The target was a bacterial nucleotidyltransferase domain-containing protein, and the binder a nanobody, numbered here sequentially rather than by an antibody scheme. All structures and binding effects below were predicted by computer, not measured.

Target: MSAVSTTQLASRPAEVVREVARLAKEIFGQDVEVLWFGSWPRERARPHSDLDVAISAGRPIPPDKMGLLRDAVGEVPTLYEVDLVDLHAVGDRLKTEILRHGVRL

Starting design: QVQLQESGGGLVQPGGSLRLSCTASESDFIVTIMGWYRQISGKERELVARINLSTNYIDYSDSVKGRFTITRDNTKNTVYLQMNSLKRGDTAVYYCNARVINDYEVPNIWGQGTQVTVSS

The two are predicted to dock like this:
Amino acid sequence: MSAVSTTQLASRPAEVVREVARLAKEIFGQDVEVLWFGSWPRERARPHSDLDVAISAGRPIPPDKMGLLRDAVGEVPTLYEVDLVDLHAVGDRLKTEILRHGVRL
Amino acid sequence: QVQLQESGGGLVQPGGSLRLSCTASESDFIVTIMGWYRQISGKERELVARINLSTNYIDYSDSVKGRFTITRDNTKNTVYLQMNSLKRGDTAVYYCNARVINDYEVPNIWGQGTQVTVSS
């Protein structure tokens, strides 16, 4: 039995998004950038608010590669829904929002 | 706890220049966005300029574009606001703002404010 199998993952949003960033770099390479964005963690987030994470690989990520990341993230023991987006595949308005307010992980 | 050290304000004639600086203290928090807002007497606090230290994205208010320039020190949590071609309408208290992050919060931290007065 692993040391984590009976231990609940910490409920803190930043810990979850840092694990997502680690997985993204494992799958896409250490040079990929991972940005945390959205309404978390302060008074704007509600208890069920999603964790929004953007991946920047310099060009659009193939859907099957994003699928690998979504599968890996689905294995993270957390109560939060994690929404993954490709920075280079989103519309201009969302891309601007991510660049304006995002936090590199 | 993060604190902001502001400097650089003062009295200047119209057309003059000033340079503001703001340094965020060392802490457990990671500083992600820094910039300035200003409060003109009798008005709401408004954005002047801000830079995302993670992405280098810069926002300027329309009223200062082309006259003010925000820059950062790559080696520390310091930003500078170069204010050129100052007008009487730029008279305000300028507040440094920093957005920081720790394990579970992303709070905004405000400086004490720096008076800038543009007067002949």
């Amino acid at each position: 039995m692993s040391a984590v199998s009976t231990t609940q993952l910490a409920s803190r949003p930043a810990e979850v998004v840092r694990e997502v960033a680690r997985l993204a770099k494992e799958i896409f390479g250490q040079d990929v950038e991972v940005l945390w964005f959205g309404s978390w963690p302060r008074e704007r987030a509600r208890p069920h608010s999603d964790l929004d994470v953007a991946i920047s690989a310099g060009r659009p990520i193939p859907p099957d590669k994003m699928g690998l990341l979504r599968d890996a993230v689905g294995e993270v023991p957390t109560l939060y829904e994690v929404d993954l987006v490709d920075l280079h595949a989103v519309g201009d308005r969302l891309k601007t929002e991510i660049l304006r307010h995002g936090v590199r992980l | 706890q993060v604190q902001l050290q502001e400097s650089g304000g003062g009295l200047v004639q119209p057309g003059g220049s000033l340079r503001l600086s703001c340094t965020a203290s060392e802490s457990d928090f990671i500083v992600t966005i820094m910039g300035w807002y200003r409060q003109i007497s009798g008005k709401e606090r408004e954005l002047v300029a801000r830079i995302n230290l993670s992405t280098n994205y810069i926002d300027y208010s329309d009223s200062v574009k082309g006259r003010f320039t925000i820059t950062r020190d790559n080696t520390k949590n310091t930003v500078y606001l170069q204010m050129n071609s100052l007008k009487r309408g730029d008279t305000a208290v300028y507040y440094c703002n920093a957005r920081v992050i720790n394990d579970y919060e992303v709070p905004n931290i405000w400086g004490q404010g720096t008076q800038v007065t543009v007067s002949s």

Initially, the binder's CDR2 loop lay along the target's Thr96 to Arg104, where a helix leads into a strand. CDR1 touched the target's Val103, while CDR3 covered its Trp36 and Pro41 and reached its Arg18. Each candidate mutated the binder and was compared with the template, the best design so far.

The first candidate had serine in place of Thr32 (CDR1), which touched the target's Val103, and leucine in place of Val106 (CDR3), which touched its Trp36 and Pro41. The complex was predicted to form more readily, and this became the template. Both positions kept their contacts, and leucine also reached Val103, perhaps filling that hydrophobic patch better.

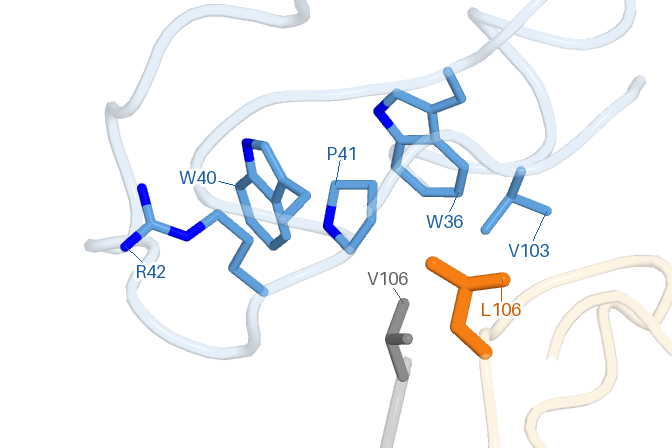
Leucine (orange) in place of Val106 (gray), with the target's Trp36, Pro41 and Val103 (blue). Each close-up shows one of several predicted models, with close polar atoms joined by dashes; the text goes by what most predictions agree on, which may be fewer bonds.

Next came glycine in place of Leu53, a CDR2 residue without steady target contact. This produced weaker predicted binding. Glycine made no contact either, so the interface offered no explanation, though the loop may have become floppier.

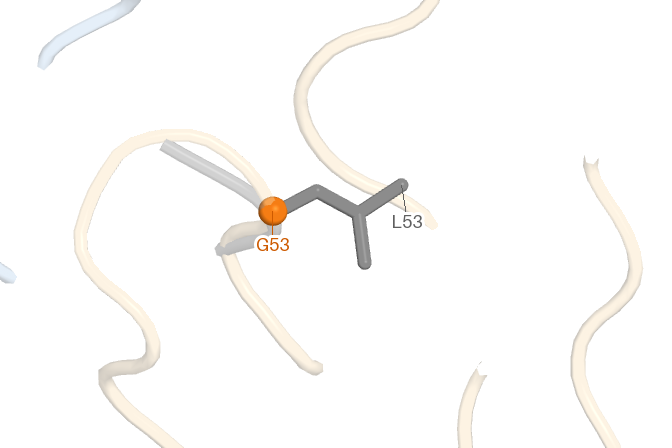
Glycine in place of Leu53, with no target residue close enough to draw.

Asparagine in place of Asp59 neutralized a CDR2 side chain that formed a salt bridge with the target's Arg100. The binder was expected to bind far less tightly. No reliable pose emerged, leaving it uncertain whether the lost charge was responsible.

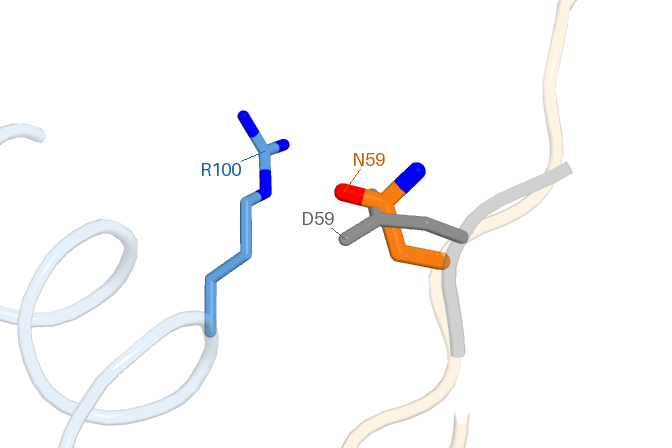
Asparagine in place of Asp59, beside the target's Arg100.

Glutamine in place of Tyr57 removed a CDR2 ring that rested on the target's Thr96, Leu99 and Arg100 and hydrogen-bonded to that arginine. Following this mutation, modelled binding was far weaker. The binder could not be placed confidently, plausibly because glutamine lacks the ring's broad packing surface.

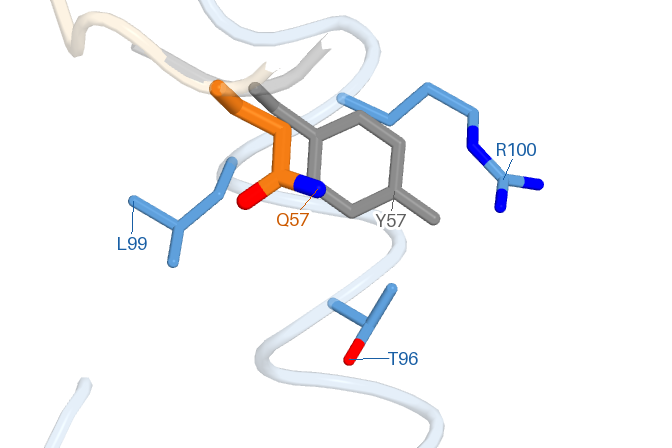
Glutamine in place of Tyr57, near the target's Thr96, Leu99 and Arg100.

Another candidate combined isoleucine in place of the same Tyr57 with tryptophan in place of Ser32, which touched the target's Val103. The pair greatly weakened predicted binding. Again the pose was uncertain; the missing ring, crowding by tryptophan, or both could have been responsible.

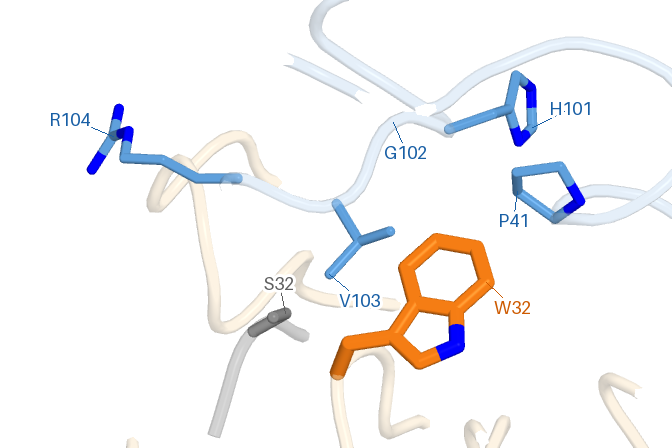
Tryptophan in place of Ser32, near the target's Pro41, Val103 and Arg104.

Arginine in place of Ile30 changed a CDR1 residue that had no lasting target contact. The complex was predicted to form far more readily, making this the template. Arginine hydrogen-bonded to the backbone of the target's Arg104, while the binder's Ser54 lost a bond to that residue. The long side chain's new anchor apparently outweighed any repulsion between the arginines.

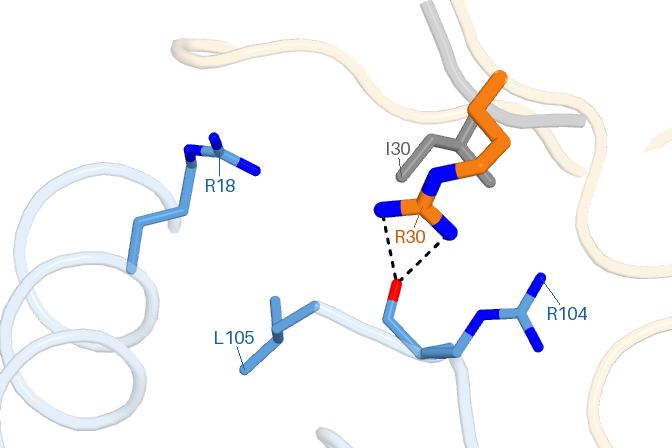
Arginine in place of Ile30, near the target's Arg18, Arg104 and Leu105.

In CDR3, leucine went in place of both Arg99 and Pro107. The arginine had bonded to the target's Trp40 and Pro41 backbone and paired with its Glu43; the proline had no steady contact. The result was tighter computed binding and a new template. In a shifted pose, the binder's Leu99 packed against the target's Pro41 and Val103, and Leu107 against its Thr6 and Gln8. The binder's Leu106 gained backbone bonding with the target's Leu9, suggesting that removing proline helped CDR3 pair with that strand, although neither mutation was tested alone.

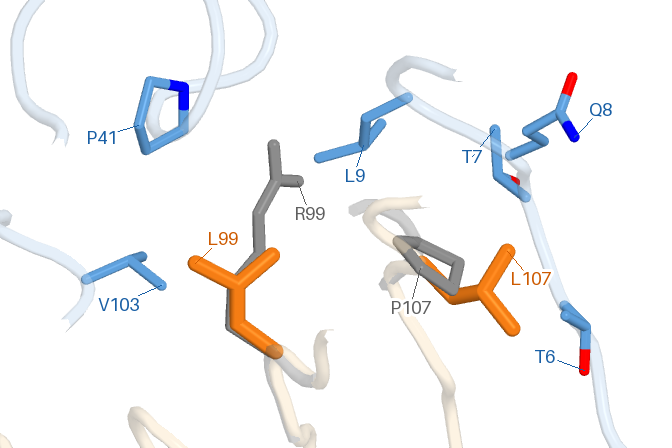
Leucine in place of Arg99 and Pro107, with the old binder laid onto the new pose, near the target's Thr6, Gln8, Pro41 and Val103.

Two reversions followed: isoleucine in place of Arg30, which bonded to the target's Arg104, and valine in place of Leu106, which paired with the target's Leu9 and Ala10 backbone and touched its Leu9, Trp36, Pro41 and Val103. The binder was expected to bind much less tightly. Isoleucine made no steady contact and valine kept only Trp36, so both loops probably lost grip.

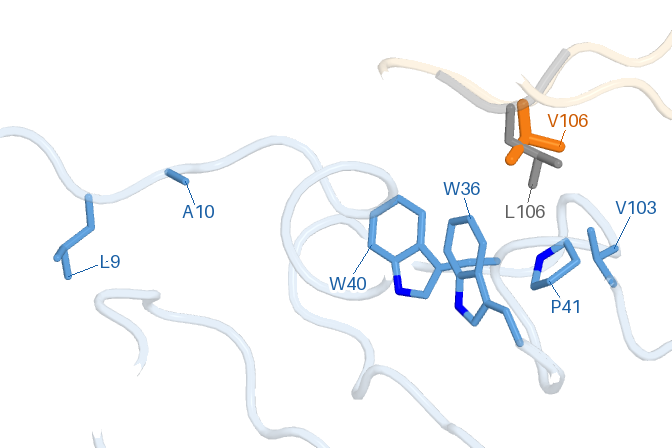
Valine in place of Leu106, near the target's Leu9, Trp36, Pro41 and Val103.

The next candidate had valine in place of Thr55, which touched the target's Leu35 and Leu99 and bonded to the latter's backbone, and phenylalanine in place of Glu105, which bonded to the target's Gln8. Afterwards, the modelled binder bound more weakly. Valine kept the packing and phenylalanine lay against the target's Gln8 and Ser11, but neither side chain could hydrogen-bond, a likely cost.

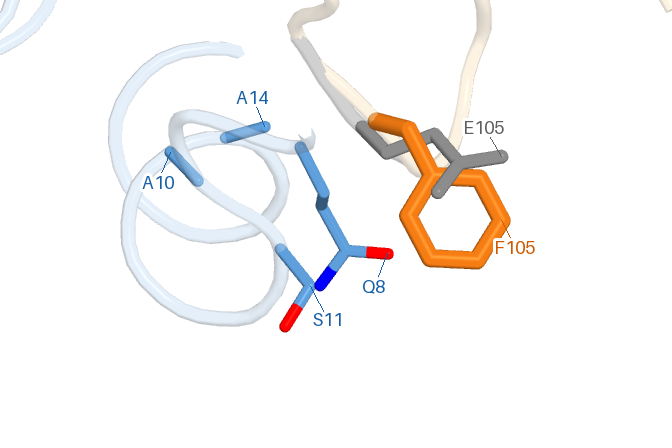
Phenylalanine in place of Glu105, near the target's Gln8 and Ser11.

Glutamine in place of Asn52 lengthened a side chain bonded to the backbone of the target's Leu99, Arg100 and Gly102. With it came lysine in place of the binder's Leu99, which covered the target's Pro41 and Val103. Together they sharply weakened predicted binding. Glutamine held only Gly102, perhaps being too long, and lysine left the hydrophobic patch for the target's Leu9 and Glu43.

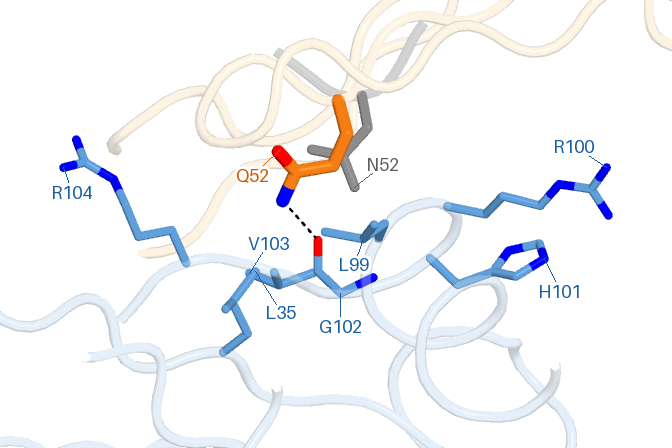
Glutamine in place of Asn52, near the target's Leu99, Arg100 and Gly102.

Glutamine in place of Leu106, the hydrophobic patch's occupant, was paired with glutamate in place of Asn108, which bonded to the target's Thr7 backbone and Glu43 and touched its Leu9. The complex was predicted to form much less readily. The pose shifted, glutamine moved to the target's Pro41 and Arg42, and glutamate lost steady contact, possibly repelled by Glu43. Both positions lost their strand pairing.

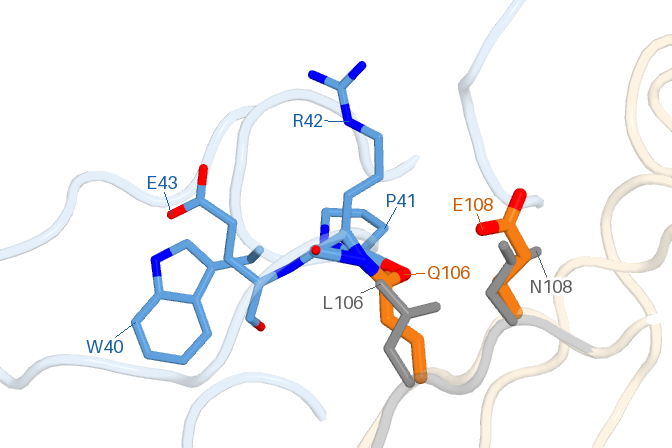
Glutamine and glutamate in place of Leu106 and Asn108, with the old binder laid onto the new pose, near the target's Pro41, Arg42 and Glu43.

Then came asparagine in place of Ser32, against the target's Val103, and glutamate in place of Asp103, which formed a salt bridge with the target's Arg18. These left computed binding about unaltered, and the template stayed. Asparagine added a bond to the target's Arg104 backbone, while glutamate only grazed its Glu15 and Arg18. Gain and loss may have cancelled.

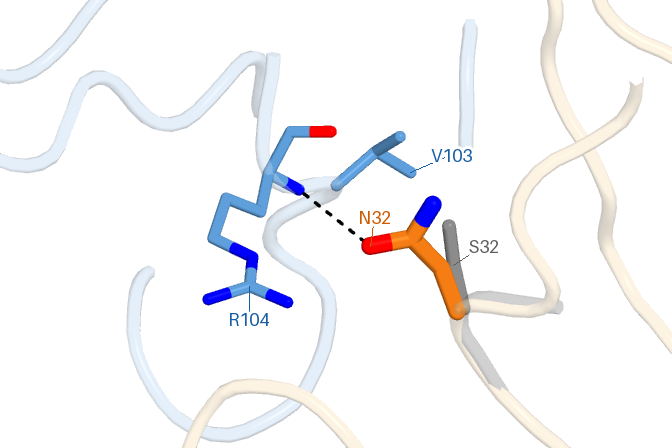
Asparagine in place of Ser32, beside the target's Val103 and Arg104.

Glycine in place of Ser54, which touched the target's Arg104, accompanied proline in place of Asp59, the partner of the target's Arg100. The binder was expected to bind about as tightly, and the template was kept. Glycine hardly reached Arg104, while proline still packed against Arg100. The salt bridge thus seemed dispensable here, so charge alone may not explain the earlier asparagine result.

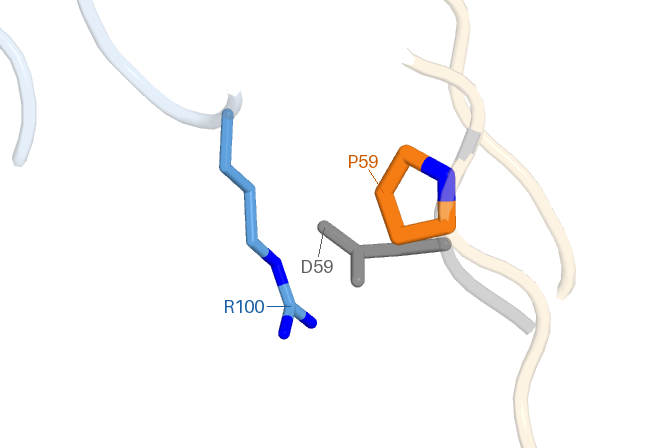
Proline in place of Asp59, beside the target's Arg100.

Serine in place of Leu106 and glutamate in place of Asn108 again altered residues paired with the target's N-terminal strand. Following these mutations, modelled binding was far weaker. In a shifted pose, serine bonded to the target's Trp40 and Pro41 backbone and glutamate's backbone to its Glu43. These bonds apparently could not replace the lost pairing and packing.

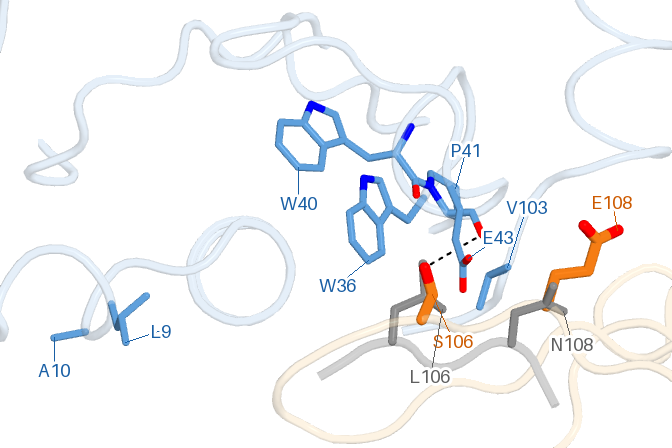
Serine and glutamate in place of Leu106 and Asn108, near the target's Leu9, Trp40, Pro41 and Glu43.

Isoleucine in place of Arg30, anchored on the target's Arg104, was next combined with arginine in place of the binder's Leu99, which covered the target's Pro41 and Val103. This weakened predicted binding. Isoleucine only brushed the target's Arg18, and arginine's restored bonds to Pro41 and Glu43 seemingly fell short of compensating.

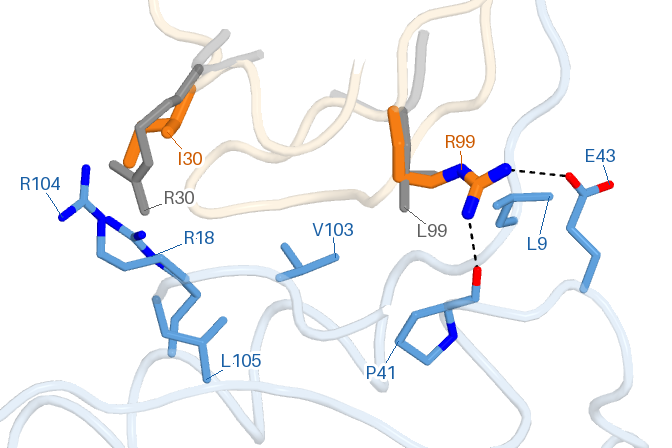
Arginine in place of Leu99 and isoleucine in place of Arg30, near the target's Arg18, Pro41, Glu43 and Arg104.

Histidine in place of Ile33, which touched the target's His101, came with tyrosine in place of Leu106, which bridged the target's strand and hydrophobic patch. The complex was predicted to form far less readily. Histidine bonded to the target's Arg100 backbone instead. Tyrosine touched the target's Trp36 and Pro41 and bonded to its Trp40, but lost Val103 and the strand pairing, perhaps through its bulk.

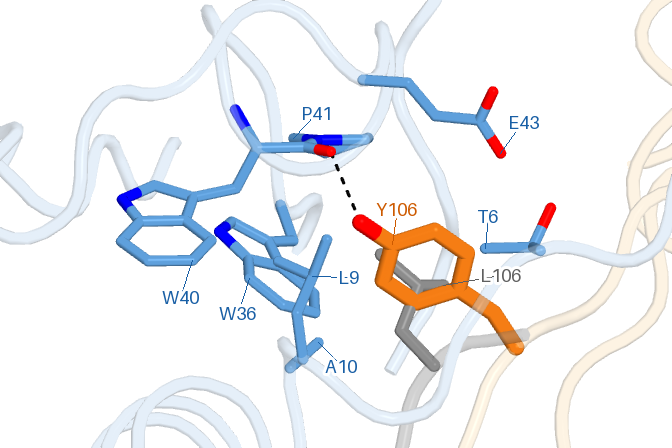
Tyrosine in place of Leu106, near the target's Leu9, Trp36, Trp40 and Pro41.

The best design was therefore the seventh candidate, carrying Arg30, Ser32, Leu99, Leu106 and Leu107. It had a confident modelled interface and was predicted to bind far better than the start.

Final design: QVQLQESGGGLVQPGGSLRLSCTASESDFRVSIMGWYRQISGKERELVARINLSTNYIDYSDSVKGRFTITRDNTKNTVYLQMNSLKRGDTAVYYCNALVINDYELLNIWGQGTQVTVSS

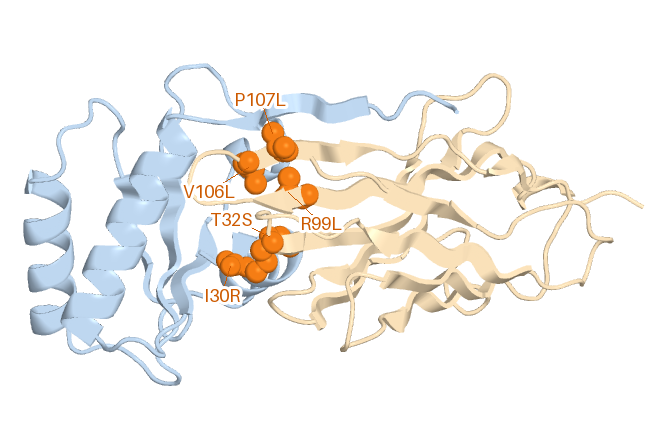
The final complex, with the target pale blue, the binder pale orange and side chains differing from the start as orange spheres.

Overall, the predictions favored a binder whose CDR3 paired with the target's strand from Ser5 to Ala10 and covered its Trp36, Pro41 and Val103. That meant leucines at binder positions 99, 106 and 107, with Asn108 alongside, although this evidence came from combined mutations. Around the target's Leu99 to Arg104, they favored the binder's Arg30, Asn52 and Thr55 as donors to the backbone, and the ring of Tyr57 against the helix. Binder position 59 accepted aspartate or, alongside Gly54, proline, but not asparagine, while position 32 accepted small polar side chains. The predictions argued against glycine at 53, losing the ring at 57, and combinations that put positive charge at 99, glutamate at 108, or a smaller, polar or aromatic residue at 106.